# Mutating a minibinder against 2-oxoglutarate dehydrogenase E1

The target is 2-oxoglutarate dehydrogenase E1 from Cytobacillus luteolus.

Target sequence: MNKIKTLSMIQPWASLFMLGAINHETRSWKTKYRGPIAIHSSQKLDKHACRLTHVESLLQKYGYTQDTLPLGAVIGVCELENCLRIIENNNSSAVLEDGEMISGIEYLLGDYKIGGFVWKVKGKRLLKTPLPAKGQLGLWNCNIENYPK

Starting binder sequence: RNFFYNFFSEEELRNEIKEGIEEADDDDPLKKEILIILLAILESDDERAEEAIRALMEYIERIDFKDDDAQNYLNALAEVVLHFIRERREERQ

Co-folded model of the target and the binder:
Amino acid sequence: MNKIKTLSMIQPWASLFMLGAINHETRSWKTKYRGPIAIHSSQKLDKHACRLTHVESLLQKYGYTQDTLPLGAVIGVCELENCLRIIENNNSSAVLEDGEMISGIEYLLGDYKIGGFVWKVKGKRLLKTPLPAKGQLGLWNCNIENYPK
Amino acid sequence: RNFFYNFFSEEELRNEIKEGIEEADDDDPLKKEILIILLAILESDDERAEEAIRALMEYIERIDFKDDDAQNYLNALAEVVLHFIRERREERQ
């Protein structure tokens, strides 16, 4: 029996993150864990977010509508490289503790509160077939028989 | 704006915390104590509830939990409590 550390996200953010339409996930908390993580889409859909012009355009670019987004499933995997503290926000950009500046659509669609954390990942890969699973809080262990492909 | 806060209804959140308190091992009294405080904050009608939850989150961050999963879980749970406290304040205005 295999386990993978899993982070649950509400749609459309889970799919937009895995597609690379937005690059970063922000949380008010960090983890010491580094390595493989799965991205899980919860059963919840943020309909307000889906109606935002920028979000709707991004979804359409990748062939999605709010009605076609996967829910209640692990949708992809990636590698967690770092959790970086957000140290500045000037209402149009944010600065991370390593000096990186976040601006433009990435800033607009995220929640870059000072004292929060940007989760930096690499190697985003969508599963061919989403794996149904119930979401949990935090970075939780999802049971799998094999690593998702 | 971070939208993951809508995992739970407030009732689901309350039940999650209560179950955690009941299931807490006597060998993990700090986790149980934090869950009790979280529930008290969630159930209070105190105007300073947001300050209380933020102070608790800073306290959780300083604790050297042997189990990183416990710290992550408590931080995520506190974040959801903060969300509902803010929602109540917006509804009163």
């Amino acid at each position: 029996m295999n386990k993978i550390k899993t982070l649950s996200m509400i749609q459309p953010w889970a799919s937009l993150f895995m597609l690379g339409a937005i690059n970063h996930e922000t949380r008010s908390w960090k983890t010491k864990y580094r390595g493989p993580i799965a991205i899980h889409s919860s059963q919840k859909l943020d309909k307000h977010a889906c109606r935002l012009t920028h979000v709707e355009s991004l979804l359409q670019k990748y062939g999605y509508t709010q009605d076609t987004l996967p829910l209640g499933a692990v949708i992809g995997v990636c590698e967690l490289e770092n959790c970086l503290r957000i140290i500045e926000n000037n209402n149009s950009s944010a600065v991370l503790e390593d000096g990186e500046m976040i601006s433009g659509i990435e800033y607009l669609l995220g929640d870059y509160k000072i004292g929060g954390f940007v989760w930096k990942v690499k190697g985003k890969r969508l599963l061919k077939t989403p794996l149904p699973a119930k979401g949990q809080l935090g970075l939780w262990n999802c049971n799998i028989e094999n690593y998702p492909k | 704006r971070n939208f993951f806060y809508n995992f739970f209804s407030e009732e689901e959140l309350r039940n999650e915390i209560k179950e955690g308190i009941e299931e807490a091992d006597d060998d993990d009294p700090l986790k149980k104590e934090i869950l009790i405080i979280l529930l008290a904050i969630l159930e209070s009608d105190d105007e300073r509830a947001e300050e209380a939850i933020r102070a608790l989150m800073e306290y959780i961050e300083r604790i050297d939990f042997k189990d990183d999963d416990a710290q992550n879980y408590l931080n995520a749970l506190a974040e959801v409590v903060l969300h509902f406290i803010r929602e109540r304040r917006e509804e009163r205005q």

All structures and binding outcomes here are computed predictions, not measurements.

## Met57Gln

Problem: What does Met57Gln do in the binder's helix 3?

Solution: It is predicted to be beneficial, and the variant becomes the running best. Met57 only grazes target Ser28, whereas Gln57 hydrogen-bonds to it, so an amide probably suits this polar spot better than a thioether. Elsewhere, binder Glu79 and Arg86 gain packing against target Trp29 and Lys113, respectively, while binder Phe4 and Asp68 lose contacts with target Arg27 and Thr31.

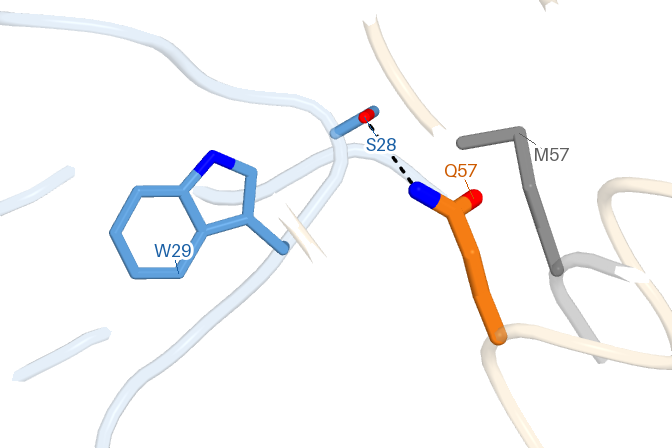
Met57Gln, with the old side chain gray, the new one orange, and target Ser28 and Trp29 blue. These views use one predicted model apiece and draw its polar contacts as dashes; the text follows the consensus of the predictions, so the two can differ.

## Arg1Leu

Problem: How does Arg1Leu, at the binder's N-terminus, fare?

Solution: It ranks worse, so Arg1 stays. The arginine hydrogen-bonds to the backbone of target Leu109. A leucine side chain cannot do that, but the variant has no reliable modelled placement, leaving the cause uncertain.

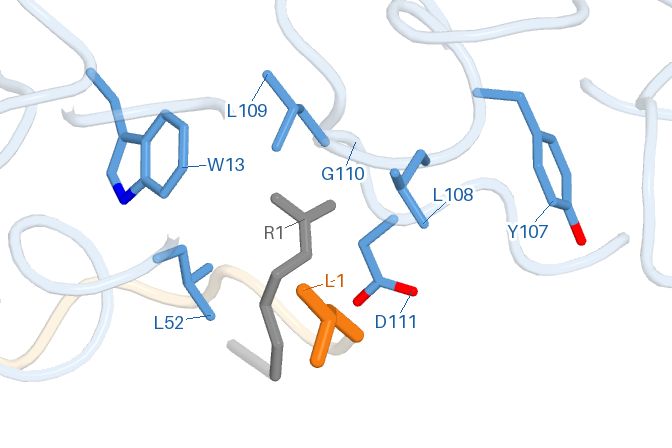
Arg1Leu with target Trp13, Leu108, Leu109 and Asp111.

## Asn2Ser/Glu61Trp

Problem: What follows from Asn2Ser/Glu61Trp, in the binder's N-terminal loop and helix 3?

Solution: Predicted binding is improved, and both mutations are carried forward. Glu61 rests against target Lys30 alone, while Trp61 extends across Lys30, Thr31 and Lys32. Binder position 2 merely trades faint contacts with target Trp13 and Asp46 for one with Ile10, and binder Gln57 adds packing against target Ser28. The broad indole is a plausible source of the gain, though neither mutation is tested alone.

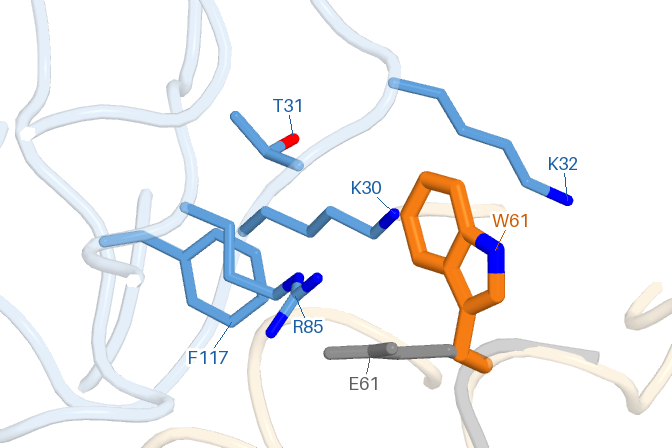
Glu61Trp with target Lys30, Thr31 and Lys32.

## Phe3Trp/Phe4Asp

Problem: How does the binder's loop respond to Phe3Trp/Phe4Asp?

Solution: The pair is computed to be strongly unfavorable and is dropped. Originally, Phe3 lies against target Trp13 and Phe4 against target Arg27. Now Trp3 takes over Arg27, while Asp4 meets target Ile10 and Lys44 and hydrogen-bonds to Ser42. Binder Ser2 also gains hydrogen bonds to target Ile10 and Glu25. These contacts suggest a rearranged loop but do not explain the loss.

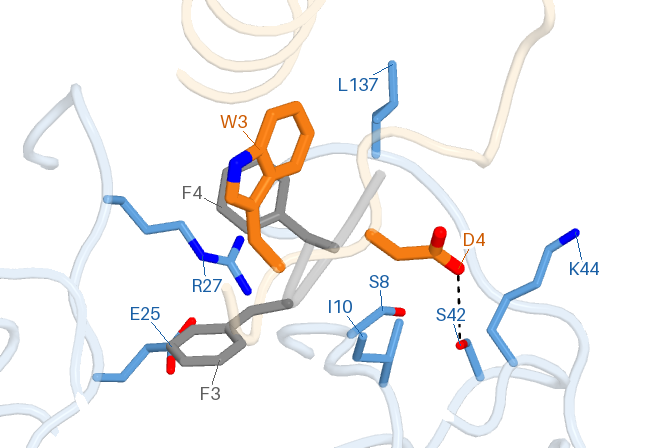
Phe3Trp/Phe4Asp with target Ile10, Arg27, Ser42 and Lys44.

## Arg1Gly

Problem: What happens when Arg1Gly removes the binder's first side chain?

Solution: Predicted binding is essentially unchanged, and the running best keeps Arg1. Its hydrogen bond, here to the backbone of target Leu108, gives way to glancing contacts with Leu108, Gly110 and Asp111. The arginine thus seems dispensable, so losing it is unlikely to explain the leucine result.

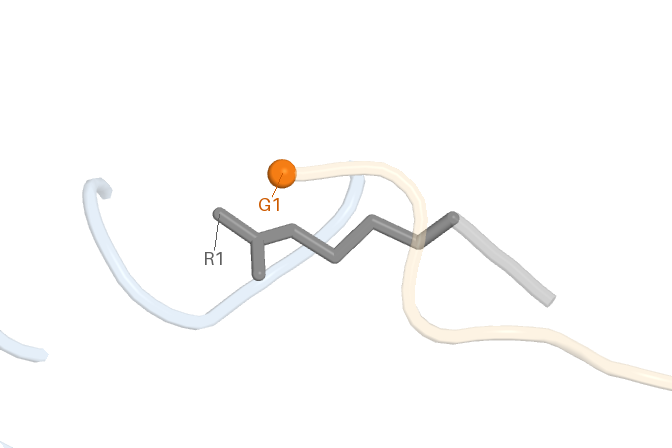
Arg1Gly, with the old binder laid onto the new pose and no target residue near enough to draw.

## Phe7Thr/Val80Leu

Problem: What is the effect of Phe7Thr/Val80Leu, in the binder's loop and helix 4?

Solution: The variant is expected to reduce affinity greatly and is set aside. Phe7 nestles among target Ser8, Ser42, Gly135, Gln136 and Leu137, whereas Thr7 holds no lasting contact. Leu80 meets target Leu137 as valine does, and binder Phe3 picks up target Ile22. Threonine is probably too small to replace the ring, although Leu80 may share responsibility.

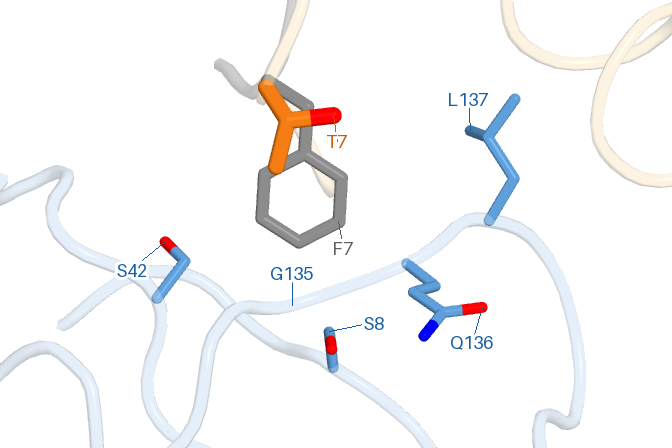
Phe7Thr with target Ser8, Ser42, Gly135, Gln136 and Leu137.

## Phe3Leu/Phe4Tyr/Glu79Ser

Problem: Where does Phe3Leu/Phe4Tyr/Glu79Ser, spanning the loop and helix 4, rank?

Solution: It ranks far worse and is not kept. Binder Glu79 lies along target Arg27, Ser28 and Trp29, hydrogen-bonding to the latter two, which the shorter Ser79 scarcely reaches. Leu3 retains target Trp13 and adds Gly110, but Tyr4 only skims the surface. Binder Gln57 also loses target Ser28. Disruption around that serine may matter, though the loop mutations confound the comparison.

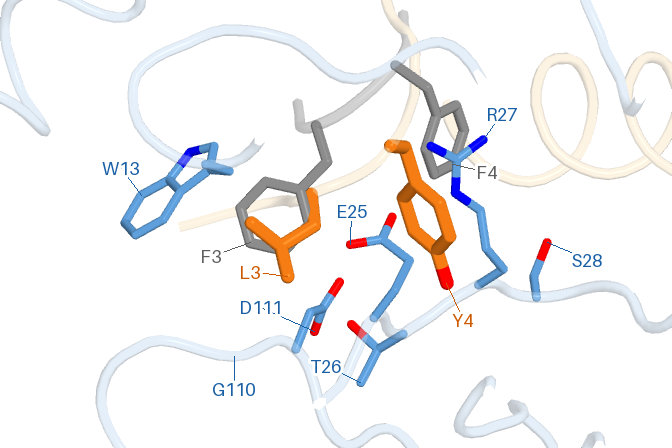
Phe3Leu/Phe4Tyr with target Trp13, Arg27 and Gly110.

## Arg54Lys

Problem: Does Arg54Lys, in the binder's helix 3, make a difference?

Solution: It is predicted to be neutral, and Arg54 remains. Arginine brushes target Lys113, Ile114 and Gly115, and lysine brushes only Ile114. Keeping the positive charge at such a lightly engaged position plausibly changes little.

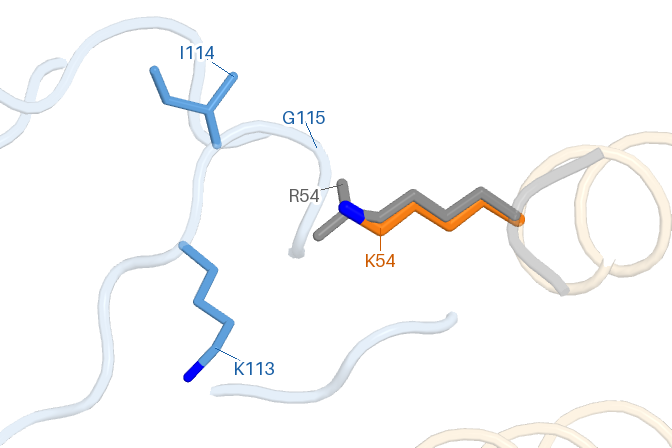
Arg54Lys with target Lys113, Ile114 and Gly115.

## Phe8Ile/Asp69Thr/Glu79Pro

Problem: What comes of Phe8Ile/Asp69Thr/Glu79Pro, in the loop and helix 4?

Solution: Predicted binding is sharply reduced, and the running best stands. There, binder Phe8 sits against target Leu137, Asp69 forms a salt bridge with target Lys5, and Glu79 bonds to target Ser28 and Trp29. The variant cannot be placed with confidence. Removing both carboxylates and putting proline in a helix could each be costly.

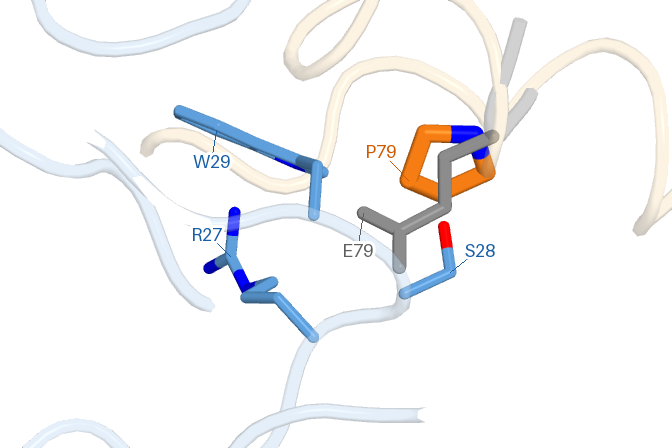
Glu79Pro laid onto the earlier design's pose, with target Arg27, Ser28 and Trp29.

## Phe3Gln/Asp68Tyr/Glu79Leu

Problem: How does Phe3Gln/Asp68Tyr/Glu79Leu, in the same two segments, compare?

Solution: It is predicted to be highly deleterious and is discarded. Beforehand, binder Phe3 contacts target Trp13, Asp68 has no consistent partner, and Glu79 makes hydrogen bonds that a leucine side chain cannot. No dependable arrangement emerges for the variant, and the three effects cannot be separated.

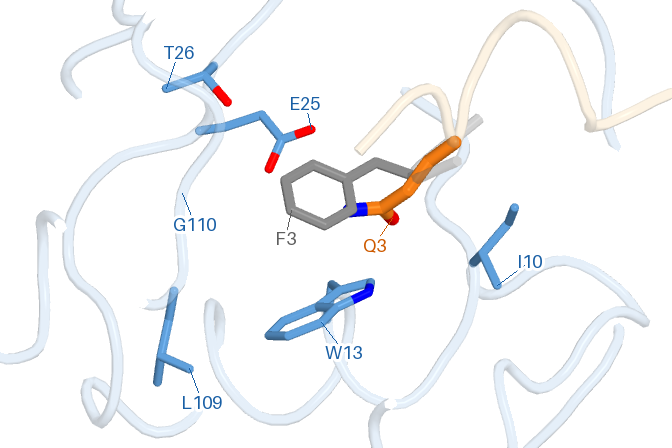
Phe3Gln with target Ile10, Trp13 and Glu25.

## Phe3Met/Leu77Lys

Problem: What does Phe3Met/Leu77Lys do to the loop and helix 4?

Solution: The variant ranks far worse, so neither mutation stays. Met3 leaves phenylalanine's place against target Trp13 and only grazes Ile10. Leu77 rests on target Leu137, but Lys77 finds no stable partner, and binder Tyr73 loses Leu137 too. A charge may disturb this nonpolar cluster, though Met3 could contribute. The loss comes despite a new backbone hydrogen bond between binder Phe4 and target Ile10.

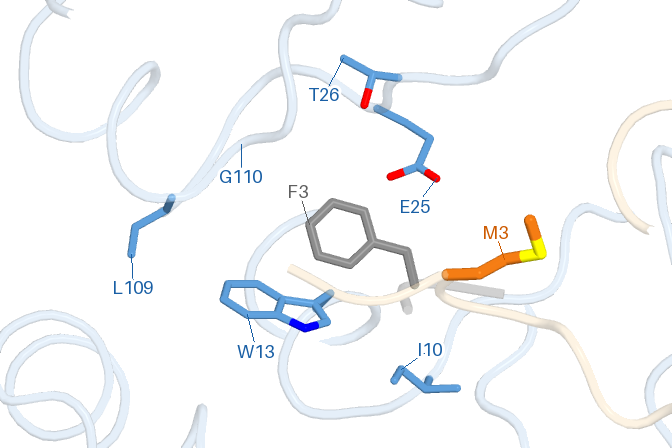
Phe3Met with target Ile10, Trp13 and Glu25.

## Arg1Gly/Phe4Gly/Asn75Gln

Problem: How does Arg1Gly/Phe4Gly/Asn75Gln, in the loop and helix 4, fare?

Solution: It is expected to enhance affinity and becomes the running best. Gly4 exchanges phenylalanine's packing against target Arg27 for backbone-to-backbone hydrogen bonds with Met9 and Ile10. Gly1 bonds to the backbone of target Leu109, replacing arginine's bond to Leu108, and Gln75 keeps asparagine's contact with target Trp29. Binder Phe3 loses target Trp13, and binder Phe7 loses target Ser8. Glycine may let the loop's backbone approach more closely. Arg1Gly alone is predicted to be neutral, which points toward the other mutations or the combination.

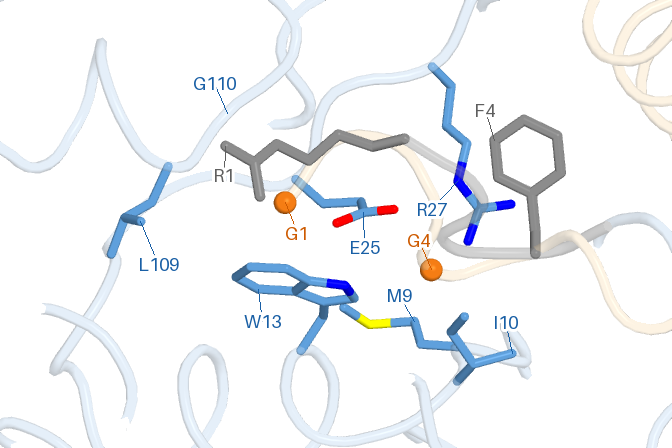
Arg1Gly/Phe4Gly with target Met9, Ile10, Arg27 and Leu109.

## Glu79Leu

Problem: What does Glu79Leu do by itself in helix 4?

Solution: It is computed to be strongly unfavorable, and Glu79 is retained. The glutamate hydrogen-bonds to target Trp29 and to both the backbone and side chain of target Ser28. The leucine variant has no trustworthy pose, but this single change suggests that the site needs those polar contacts. That also fits the losses in the variants carrying serine or proline here.

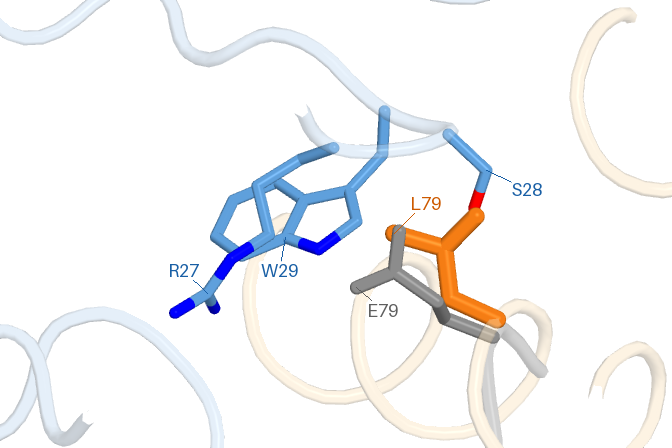
Glu79Leu laid onto the earlier design's pose, with target Arg27, Ser28 and Trp29.

## Phe3Gly/Asn72Asp

Problem: What is the effect of Phe3Gly/Asn72Asp, in the loop and helix 4?

Solution: Predicted binding is about the same, and the pair is not adopted. Like asparagine, the similarly shaped Asp72 contacts target Trp29 and Leu139 and hydrogen-bonds to Thr31. Phe3 by now only brushes target Ile10, and Gly3 is similarly marginal near target Glu25 and Arg27, so little seems to be at stake.

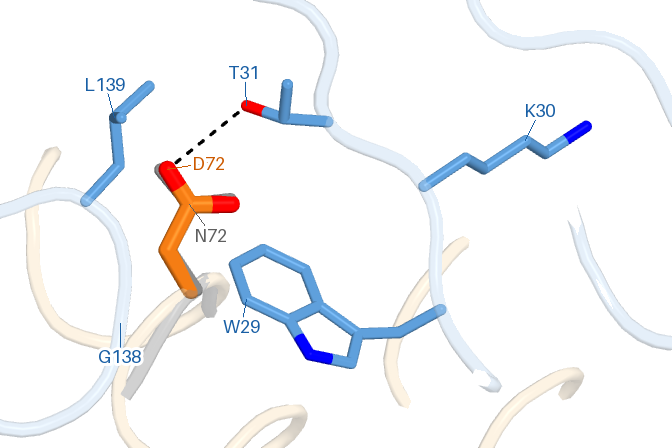
Asn72Asp with target Trp29, Thr31 and Leu139.

## Glu58Arg/Leu77Tyr

Problem: Where does Glu58Arg/Leu77Tyr, in helices 3 and 4, rank?

Solution: It ranks far below the running best and is dropped. Binder Glu58 forms a salt bridge with target Arg85, and binder Leu77 touches target Leu137. Charge reversal could cause repulsion, and tyrosine could crowd Leu137. Both ideas remain conjecture because the variant's position on the target is unresolved.

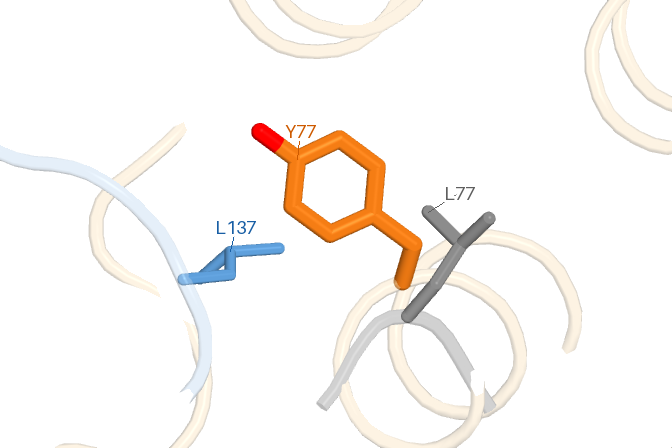
Leu77Tyr with target Leu137.

## Gly4Phe/Asp68Thr/Ala76Thr

Problem: What follows from Gly4Phe/Asp68Thr/Ala76Thr, in the loop and helix 4?

Solution: A large reduction in affinity is expected, so the running best stays. In it, binder Gly4 bonds to the backbone of target Met9 and Ile10, Asp68 lacks a regular partner, and Ala76 fits against target Trp29 and Leu137. The variant yields no convincing pose. Branched threonine may overfill alanine's space, or phenylalanine may restrict the loop.

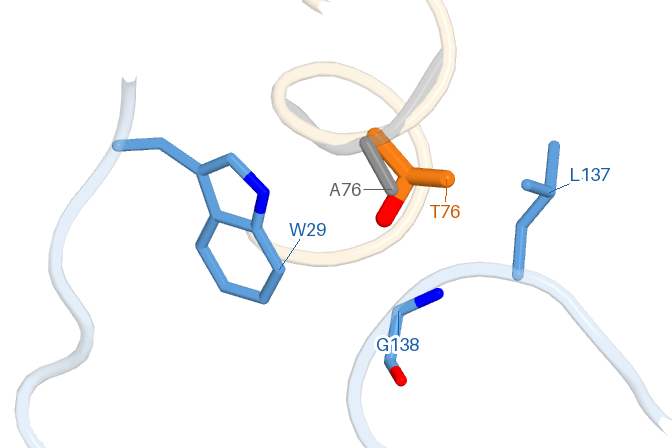
Ala76Thr laid onto the earlier design's pose, with target Trp29, Leu137 and Gly138.

## Phe3Gly/Leu77Val

Problem: How does Phe3Gly/Leu77Val, in the loop and helix 4, compare?

Solution: The pair is computed to be favorable and joins the running best. Gly3, like Phe3, hardly engages target Ile10, and Val77 touches target Leu137 more lightly than leucine does. Binder Phe7 gains packing against target Ser8 and Ser42, while binder Gln57 loses packing against target Ser28 and binder Glu58 loses its salt bridge. Smaller side chains may let Phe7 settle in, but the contacts do not show which mutation helps.

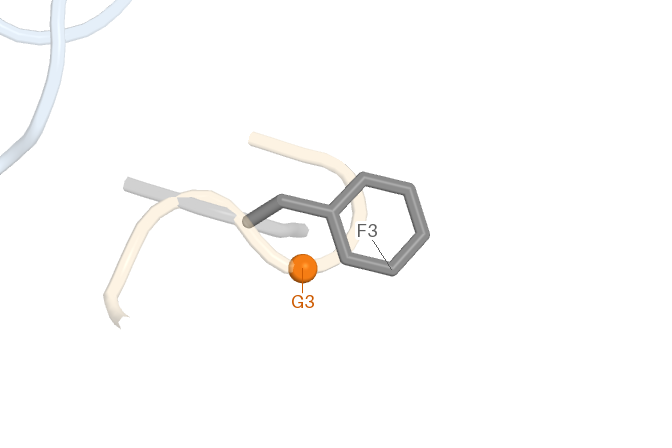
Phe3Gly, with no target residue near enough to draw.

## What this target wants from a binder

The overall best design carries Arg1Gly/Asn2Ser/Phe3Gly/Phe4Gly/Met57Gln/Glu61Trp/Asn75Gln/Leu77Val. It ranks far better than the start, and its interface is predicted with confidence.

Final sequence: GSGGYNFFSEEELRNEIKEGIEEADDDDPLKKEILIILLAILESDDERAEEAIRALQEYIWRIDFKDDDAQNYLQAVAEVVLHFIRERREERQ

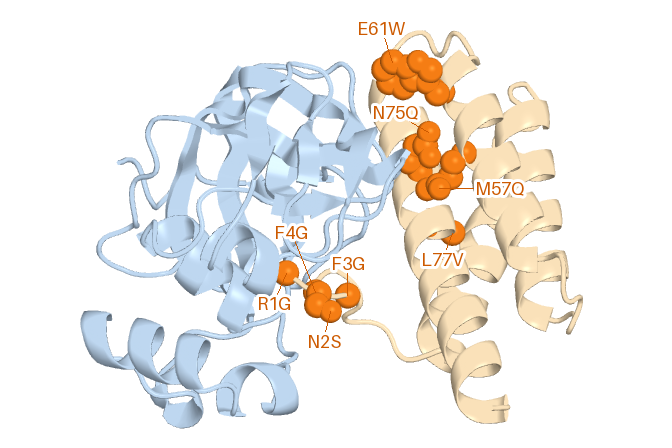
The final complex, with the target pale blue, the binder pale orange and the mutated side chains as orange spheres.

The predictions most clearly favor glutamate at binder position 79, bonding to target Ser28 and Trp29, with glutamine at 57 also reaching Ser28. They support, less directly, aromatic rings at 7 and 61 and a flexible N-terminal loop with glycine at 4.

The favored design surrounds target Leu137 with binder Phe7, Phe8, Tyr73 and the small Ala76, with a modest aliphatic residue at 77. Binder Asn72 and Gln75 lie against target Trp29, and binder Asp69 pairs with target Lys5.

The predictions disfavor leucine at binder positions 1 and 79. Serine or proline at 79, threonine at 7 or 76, and lysine or tyrosine at 77 also look worth avoiding, although each appears only alongside other mutations.